# Substitutions in a minibinder against a dinitrogenase iron-molybdenum cofactor biosynthesis protein

The target is a dinitrogenase iron-molybdenum cofactor biosynthesis protein from Eubacteriales.

Target sequence: MTYRVALASSDGIVVNRHFGKSEKFQIYEVNDEHEAKFIEERENTPSCQEFEHSEEALLKTIKVIKDCRVVFVSRIGAGAYDELRRHGIEAFEMVREVNEIIEKLKKTNIKYLS

Starting binder sequence: QREFDERQLERLFANADRNRGNPEARFLYFMFIYDILREAFERGEATEELRRLFRRLIREMRRFLRREKDHEEVRELLKEAEEFYRRYQ

Co-folded model of the target and the binder:
Amino acid sequence: MTYRVALASSDGIVVNRHFGKSEKFQIYEVNDEHEAKFIEERENTPSCQEFEHSEEALLKTIKVIKDCRVVFVSRIGAGAYDELRRHGIEAFEMVREVNEIIEKLKKTNIKYLS
Amino acid sequence: QREFDERQLERLFANADRNRGNPEARFLYFMFIYDILREAFERGEATEELRRLFRRLIREMRRFLRREKDHEEVRELLKEAEEFYRRYQ
């Protein structure tokens, strides 16, 4: 079994973007054998930009990562958090290196929601 | 740097609380809380507030294990955190 992880990073090294301001998501795939691999970088038009601050812009961002079970961001508002959960995506607020997050995630079964 | 650590720790604790129905999410937050506290102590930055937060982490992991008593990874993390904290007293 595998699941996908999205990480909001401007440089691919550190999770450093608020969910609503994320222009790029790093996508990783994690499997049952404690292995992880980088899949791709996905572009996104941030939901908090002037023309993209609506509910429509939020749903567009969620669509970019709809295949992921979890997303890591530096910050996320309660409304966006709740909407992600409605789409089966768990959001984590964590300002750490992408590699550190991936290595610890491999120790968990985070793909399961409560 | 100290203020940044304290702010991040408070958010991580709040997020761990928000995930009390998801043991694996709580475990992930405990690991990062411990890493940040350990790093700060190793830098010689063991302020009274960071010591309070370290004791909070230990209490929260003990509380977690009362419900998730067979969660070996948190049990090992707790033992490591307790031993580390003891050395820095």

All structures and binding outcomes described here come from computation, not experiment.

## 1. p.Leu28Ile/p.Tyr29Leu/p.Ile36Asn/p.Glu39Gln

On the binder's second helix, Leu28 and Tyr29 cover target Phe92 and Met94, and Tyr29 hydrogen-bonds to the target's Glu93 backbone. Binder Ile36 grazes target Arg96, which forms a salt bridge with binder Glu39.

Set against the parent, here the starting sequence, this variant is predicted to be a weaker binder. The pose shifts, Ile28 and Leu29 miss target Met94, and that hydrogen bond and salt bridge disappear. Any of these losses could contribute.

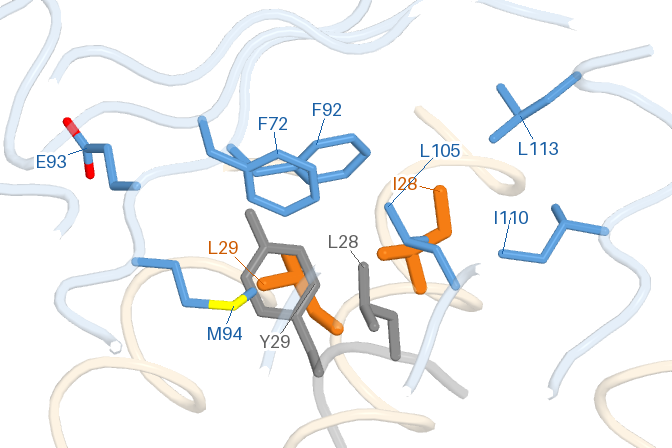
p.Leu28Ile/p.Tyr29Leu near target Phe92, Glu93 and Met94, with old side chains gray, new ones orange and target residues blue. Only one of the repeated predictions is pictured each time, with dashes for its possible hydrogen bonds; the discussion ignores those that don't recur across predictions.

## 2. p.Asn19Pro/p.Leu28Glu

Binder Asn19, in the first helix, only skims target Tyr81 and Glu90, whereas binder Leu28 nestles among target residues including Phe72, Phe92, Met94 and Leu105.

The predicted affinity comes out far behind the parent's. No reliable pose emerges. Burying a charge is probably costly, and proline may also disrupt the helix.

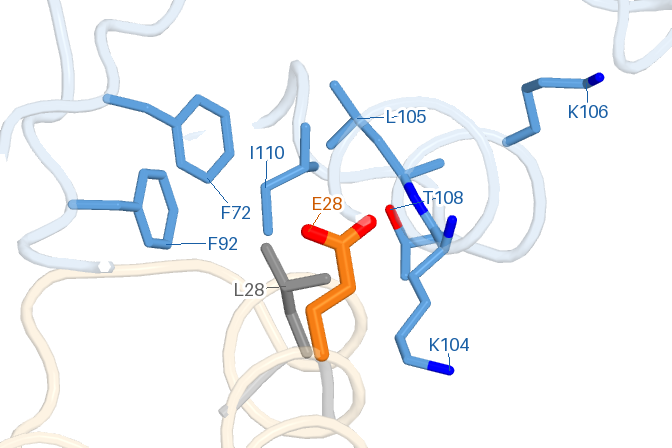
p.Leu28Glu, overlaid on the parent's pose, among target Phe72, Phe92 and Leu105.

## 3. p.Asp17Glu/p.Ile36Ala

Binder Asp17, in the first helix, has no persistent target contact, and binder Ile36 merely brushes target Arg96.

The binder bearing these substitutions is predicted to engage the target more tightly than the parent does, and becomes the new parent. Neither new residue adds a contact, and binder Gln8 loses its hydrogen bond to the target's Val95 backbone. The contacts do not explain the gain.

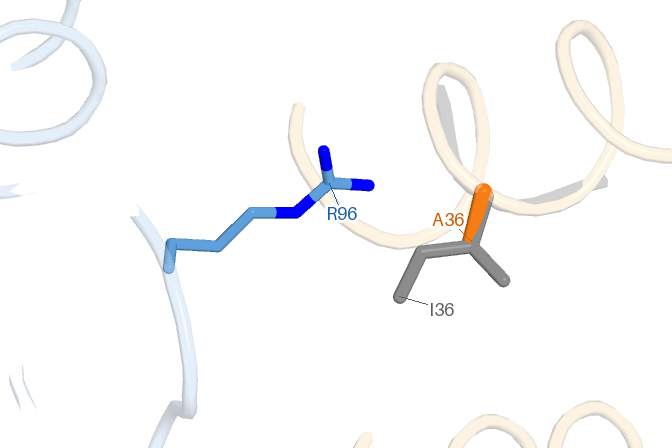
p.Ile36Ala beside target Arg96.

## 4. p.Gln8Trp/p.Asn15Met

In the binder's first helix, Gln8 now only grazes target Val95, while Asn15 hydrogen-bonds to target Glu93.

This variant is modelled as a weaker binder than the parent. Trp8 rests against target Arg96 and Met15 against target Glu93. Methionine cannot replace the amide's hydrogen bond to the carboxylate, a plausible cost, although tryptophan's effect is not separated.

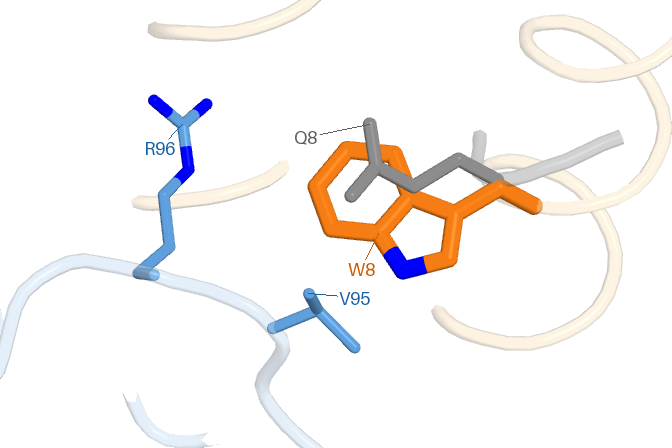
p.Gln8Trp near target Val95 and Arg96.

## 5. p.Gln8Val/p.Leu28Arg/p.Phe32Val/p.Asp35Tyr

Binder Gln8 lies by target Val95, while binder Leu28 and Phe32 together cover target Phe72, Phe92, Met94 and Ile101. Binder Asp35 forms a salt bridge with target Lys104.

The computed affinity falls far behind the parent's, with no dependable pose. Placing arginine in a hydrophobic site while removing the acid that pairs with target Lys104 probably undermines the second helix's hold.

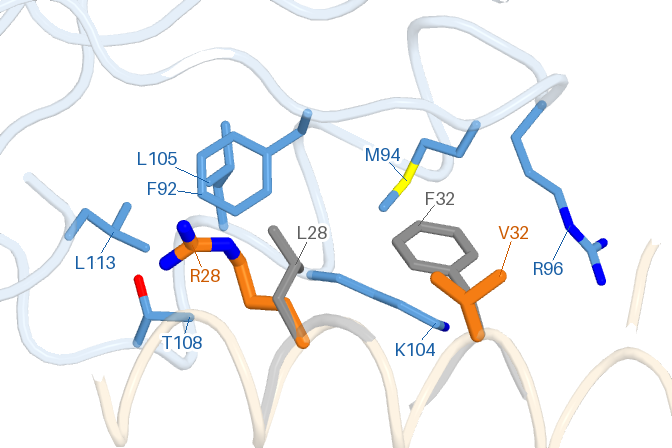
p.Leu28Arg/p.Phe32Val, overlaid on the parent's pose, near target Phe92, Met94 and Lys104.

## 6. p.Asn22Ala/p.Glu39Asp

Asn22, in the loop between the binder's first two helices, hydrogen-bonds to the target's Leu113 backbone. Binder Glu39 pairs with target Arg96, close to the like charge of target Glu100.

This design is expected to engage the target less tightly than the parent does. Ala22 touches target Ser114 but lacks the hydrogen bond, and Asp39 has no lasting partner, perhaps because it is a methylene shorter.

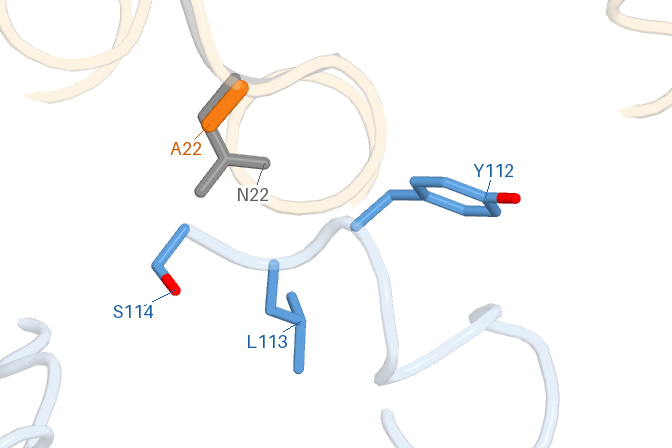
p.Asn22Ala beside target Tyr112, Leu113 and Ser114.

## 7. p.Arg18Ala/p.Ala25Leu/p.Met31Leu/p.Glu73Trp

The binder's Arg18 lies against target Tyr81, its Ala25 against target Phe92, and its Met31 against target Lys104 and Lys107. Glu73, in its fourth helix, scarcely reaches target Lys107.

The variant is a weaker predicted binder than the parent. Ala18 loses target Tyr81 and Leu31 loses target Lys107, although Trp73 now engages that lysine and Leu25 adds target Glu90 and Leu113. The pose shifts, possibly to accommodate the bulkier Leu25, and binder Asn15 loses its hydrogen bond.

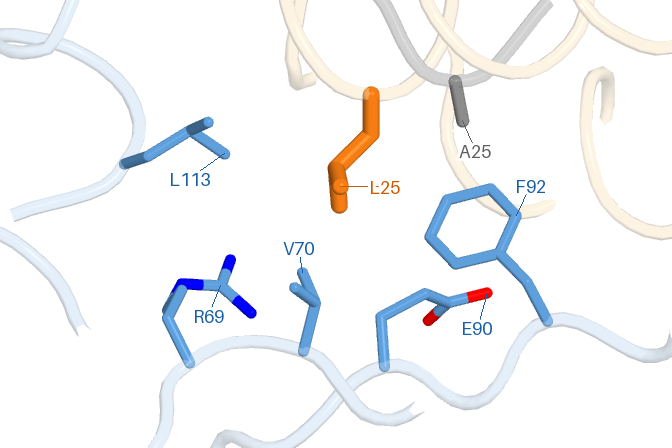
p.Ala25Leu near target Glu90, Phe92 and Leu113.

## 8. p.Gln8Glu/p.Arg11His

Binder Gln8 makes only marginal contact with target Val95. One helical turn away, binder Arg11 lies against target Arg75, bringing positive charges together.

The predicted affinity comes out ahead of the parent's, and both substitutions are carried forward. Glu8 forms a salt bridge with target Arg75 and a hydrogen bond to the target's Val95 backbone, while His11 hydrogen-bonds to that same arginine. Together they appear to turn repulsion into attraction.

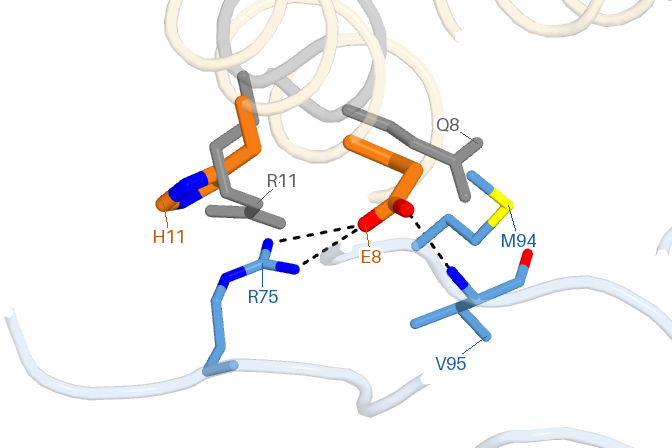
p.Gln8Glu/p.Arg11His near target Arg75, Met94 and Val95.

## 9. p.Ala25Pro/p.Tyr29His/p.Phe32Tyr/p.Asp35Ser

Along the binder's second helix, Ala25, Tyr29 and Phe32 cover the patch around target Phe92 and Met94, and Asp35 pairs with target Lys104.

The resulting binder is predicted to engage the target far less tightly than the parent does, and cannot be placed with confidence. Helix distortion by proline, a more polar face and loss of the acid could each contribute.

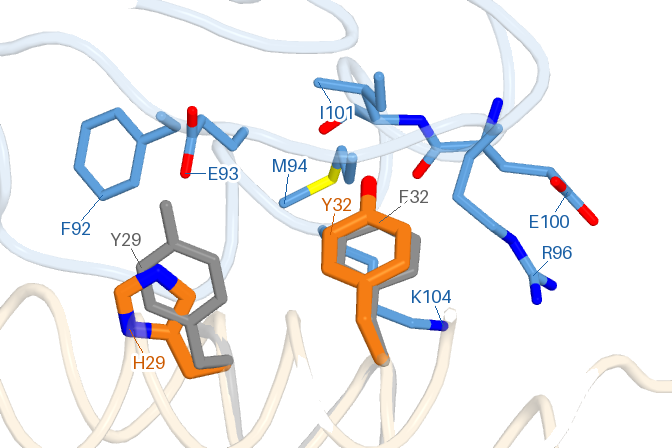
p.Tyr29His/p.Phe32Tyr, overlaid on the parent's pose, near target Phe92, Met94 and Ile101.

## 10. p.Glu8Lys/p.Asp35Arg

These substitutions reverse the charges of binder Glu8 and Asp35, the partners of target Arg75 and Lys104, respectively.

Set against the parent, the variant is computed to be a far weaker binder. It docks differently, with Lys8 pairing with target Glu93 and Arg35 reaching target Ser74, Glu93 and Met94. Repulsion from the former partners probably disfavors the original pose.

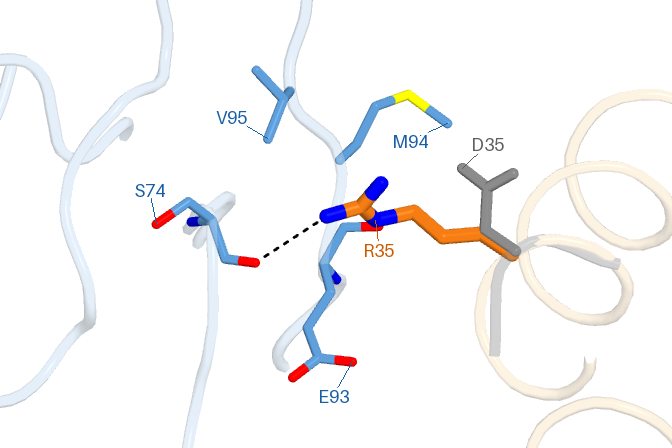
p.Asp35Arg near target Ser74, Glu93 and Met94, with the parent overlaid on the new pose.

## 11. p.Arg18Asp/p.Phe27Leu

In this parent, binder Arg18 rests on target Tyr81 and pairs with target Glu93. Binder Phe27, in the second helix, covers target Lys107 and Thr108.

The modelled affinity comes out far behind the parent's. Asp18 keeps neither contact, and Leu27 only grazes target Thr108. Reduced packing at both sites, perhaps with an acid too near target Glu93, is the likely cause.

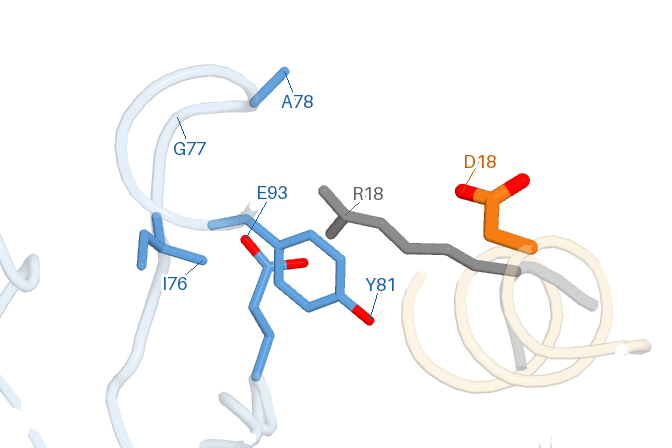
p.Arg18Asp near target Tyr81 and Glu93.

## 12. p.Arg18Glu/p.Asn22Ala

Binder Arg18 contacts target Tyr81 and Glu93, while binder Asn22 now only brushes target Leu113.

The binder bearing this pair is expected to engage the target less tightly than the parent does. Glu18 finds no stable partner and Ala22 makes only glancing contacts. The pose shifts, and binder Arg20 takes over target Tyr81 and Glu93, suggesting that this patch suits a long, basic side chain.

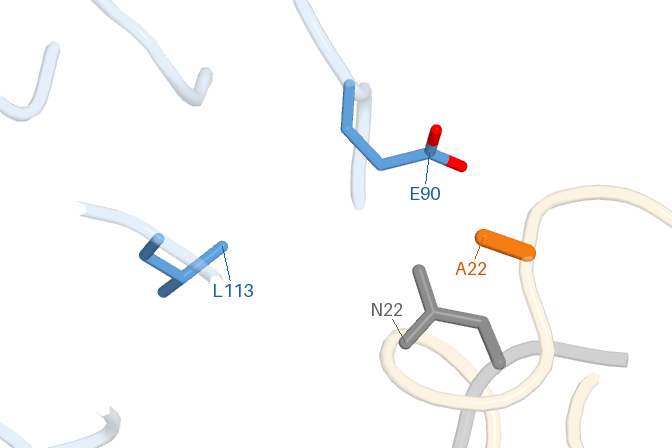
p.Asn22Ala with target Glu90 and Leu113.

## 13. p.Glu8Arg/p.Phe27Glu

Binder Glu8 engages target Arg75 and Val95, and binder Phe27 lies across target Lys107 and Thr108.

This variant is predicted to be a much weaker binder than the parent. In a different pose, Arg8 pairs with target Glu93 and Glu27 with target Lys104. As in design 10, new charge pairing apparently cannot compensate for losing the original arrangement.

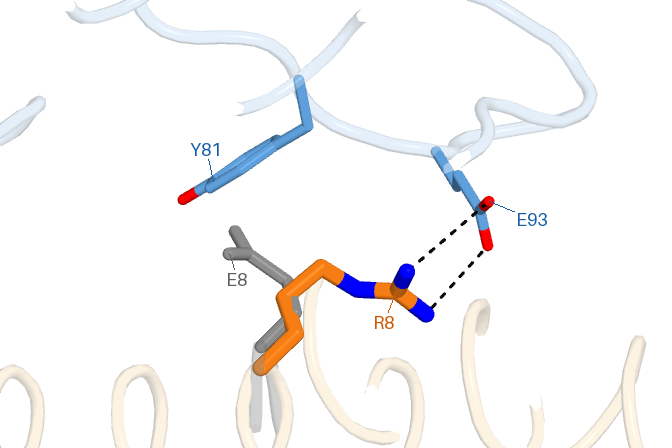
p.Glu8Arg near target Tyr81 and Glu93, with the parent overlaid on the new pose.

## 14. p.Glu6Asp/p.Asn15Gln/p.Asn19Phe/p.Phe32Ile

In the binder's first helix, Glu6 has no regular target contact, Asn15 hydrogen-bonds to target Glu93, and Asn19 skims target Tyr81 and Glu90. Binder Phe32 touches target Met94, Arg96, Glu100, Ile101 and Lys104.

The computed affinity comes out ahead, and this design becomes the parent. Gln15 keeps the hydrogen bond and adds packing, while Phe19 settles against target Glu90 and Phe92. Ile32 retains only target Met94 and Arg96, and Asp6 stays uninvolved. Better coverage of the target's strand may explain the gain, but no substitution is isolated.

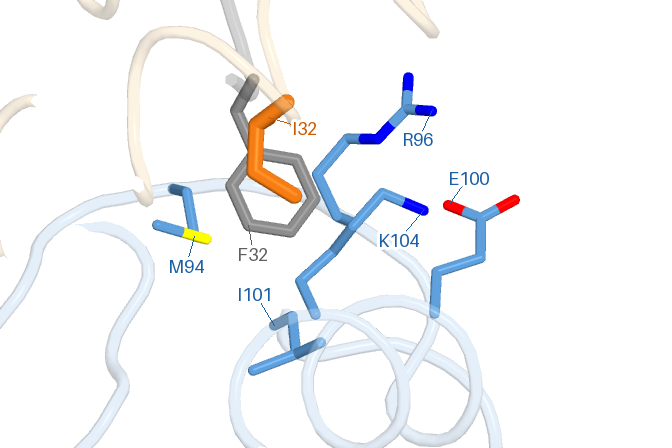
p.Phe32Ile near target Met94, Arg96 and Ile101.

## 15. p.Glu8Ile/p.Asp35Gly

Neutral residues here replace binder Glu8 and Asp35, which form salt bridges with target Arg75 and Lys104.

This binder is predicted to engage the target far less tightly than the parent does, and no credible pose is found. Merely avoiding repulsion therefore seems insufficient, although glycine may also destabilize the helix.

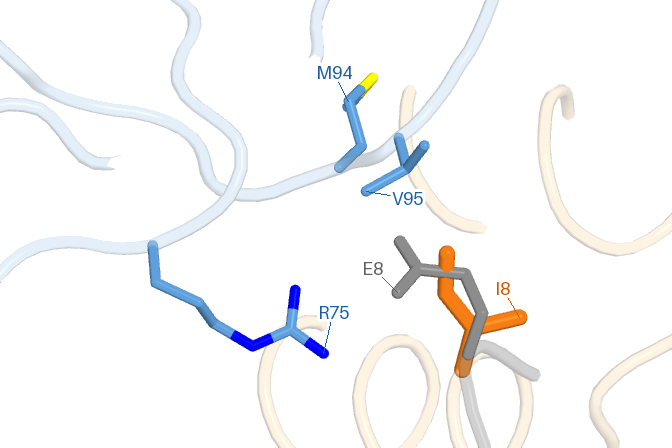
p.Glu8Ile, overlaid on the parent's pose, near target Arg75 and Val95.

## 16. p.Gln15Glu/p.Phe19Ile/p.Tyr29Trp/p.Glu39Ser

Binder Gln15, Phe19 and Tyr29 line the target's strand from Glu90 to Met94, and binder Glu39 pairs with target Arg96.

The variant is modelled as a far weaker binder than the parent, and its pose is uncertain. Glu15 may repel target Glu93, Ile19 and Trp29 may fit the strand poorly, and Ser39 cannot form a salt bridge.

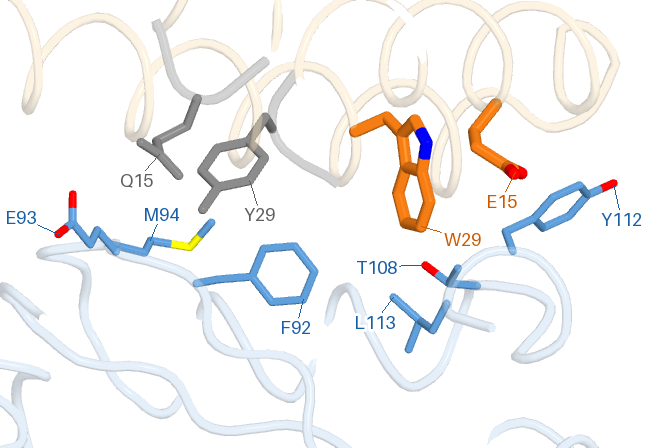
p.Gln15Glu/p.Tyr29Trp with target Phe92, Glu93 and Met94.

## 17. p.Asn22Glu/p.Asp35Trp

Binder Asn22 again hydrogen-bonds to the target's Leu113 backbone, and binder Asp35 pairs with target Lys104.

The expected affinity falls far behind the parent's, with no trustworthy pose. Every design replacing Asp35 shows a large predicted loss, which implicates its salt bridge, though the residue never changes alone.

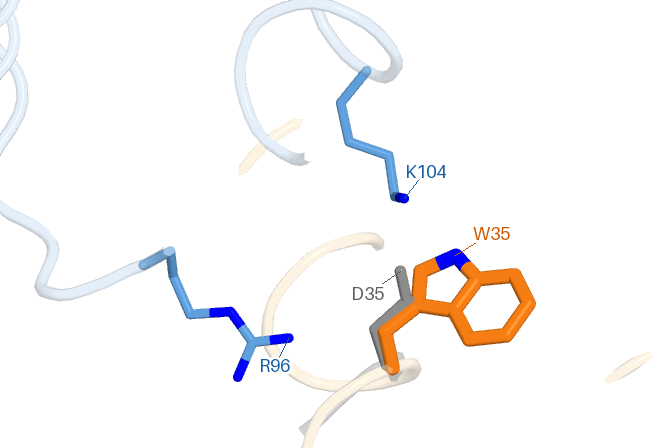
p.Asp35Trp, overlaid on the parent's pose, near target Arg96 and Lys104.

## 18. p.Phe4Met/p.Met31Trp

Binder Phe4, early in the first helix, touches target Val95, and binder Met31 lies against target Lys104 and Lys107.

This design is predicted to engage the target about as tightly as the parent, which is retained. Met4 loses its contact, while Trp31 keeps both lysines. Both positions seem tolerant, unless opposing effects cancel.

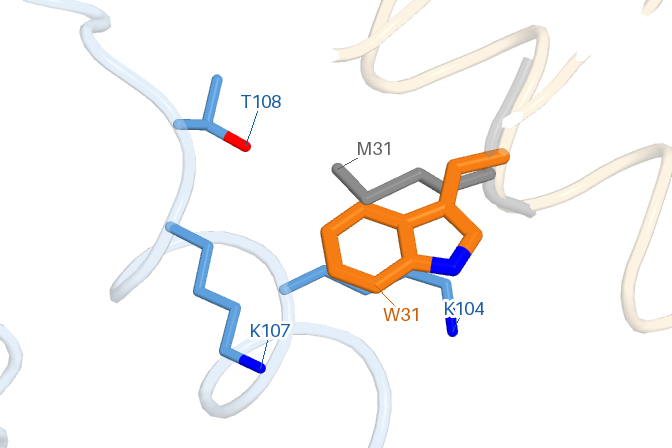
p.Met31Trp near target Lys104, Lys107 and Thr108.

## The final design and what the target favors

Design 14 is the best overall, with predicted binding far better than that of the starting sequence. It carries p.Glu6Asp/p.Gln8Glu/p.Arg11His/p.Asn15Gln/p.Asp17Glu/p.Asn19Phe/p.Phe32Ile/p.Ile36Ala.

Final binder sequence: QREFDDRELEHLFAQAERFRGNPEARFLYFMIIYDALREAFERGEATEELRRLFRRLIREMRRFLRREKDHEEVRELLKEAEEFYRRYQ

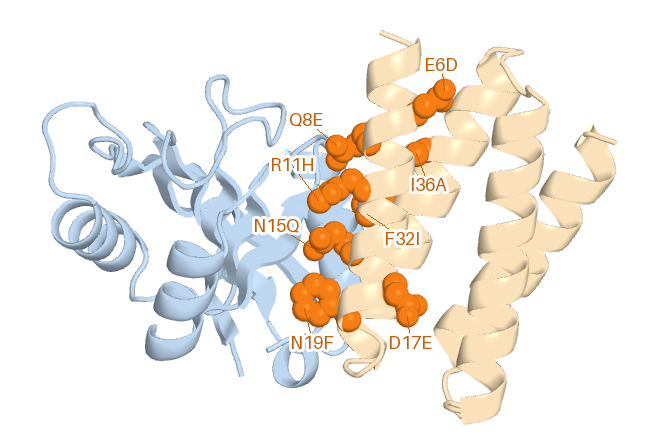
The final complex, with the target pale blue, the binder pale orange and side chains that differ from the start as orange spheres.

Because substitutions always come in groups, individual roles remain inferences. The predictions favor a hydrophobic center over target Phe72, Phe92 and Met94, supplied by binder Phe19, a small Ala25, Leu28, Tyr29 and a nonpolar residue such as isoleucine at position 32. Beside it, binder His11 and Gln15 hydrogen-bond to target Glu93, and binder Tyr29 to its backbone.

Around this center, the predictions favor acids at binder positions 8, 35 and 39, facing target Arg75, Lys104 and Arg96, respectively, with glutamate's reach preferred at 39. They also favor keeping binder Arg18 on target Tyr81, binder Asn22 by target Leu113, and binder Phe27 on target Lys107 and Thr108. They disfavor charge at binder position 28, basic residues at 8, acids at 15 or 18, proline within the contacting helices, and replacement of binder Asp35.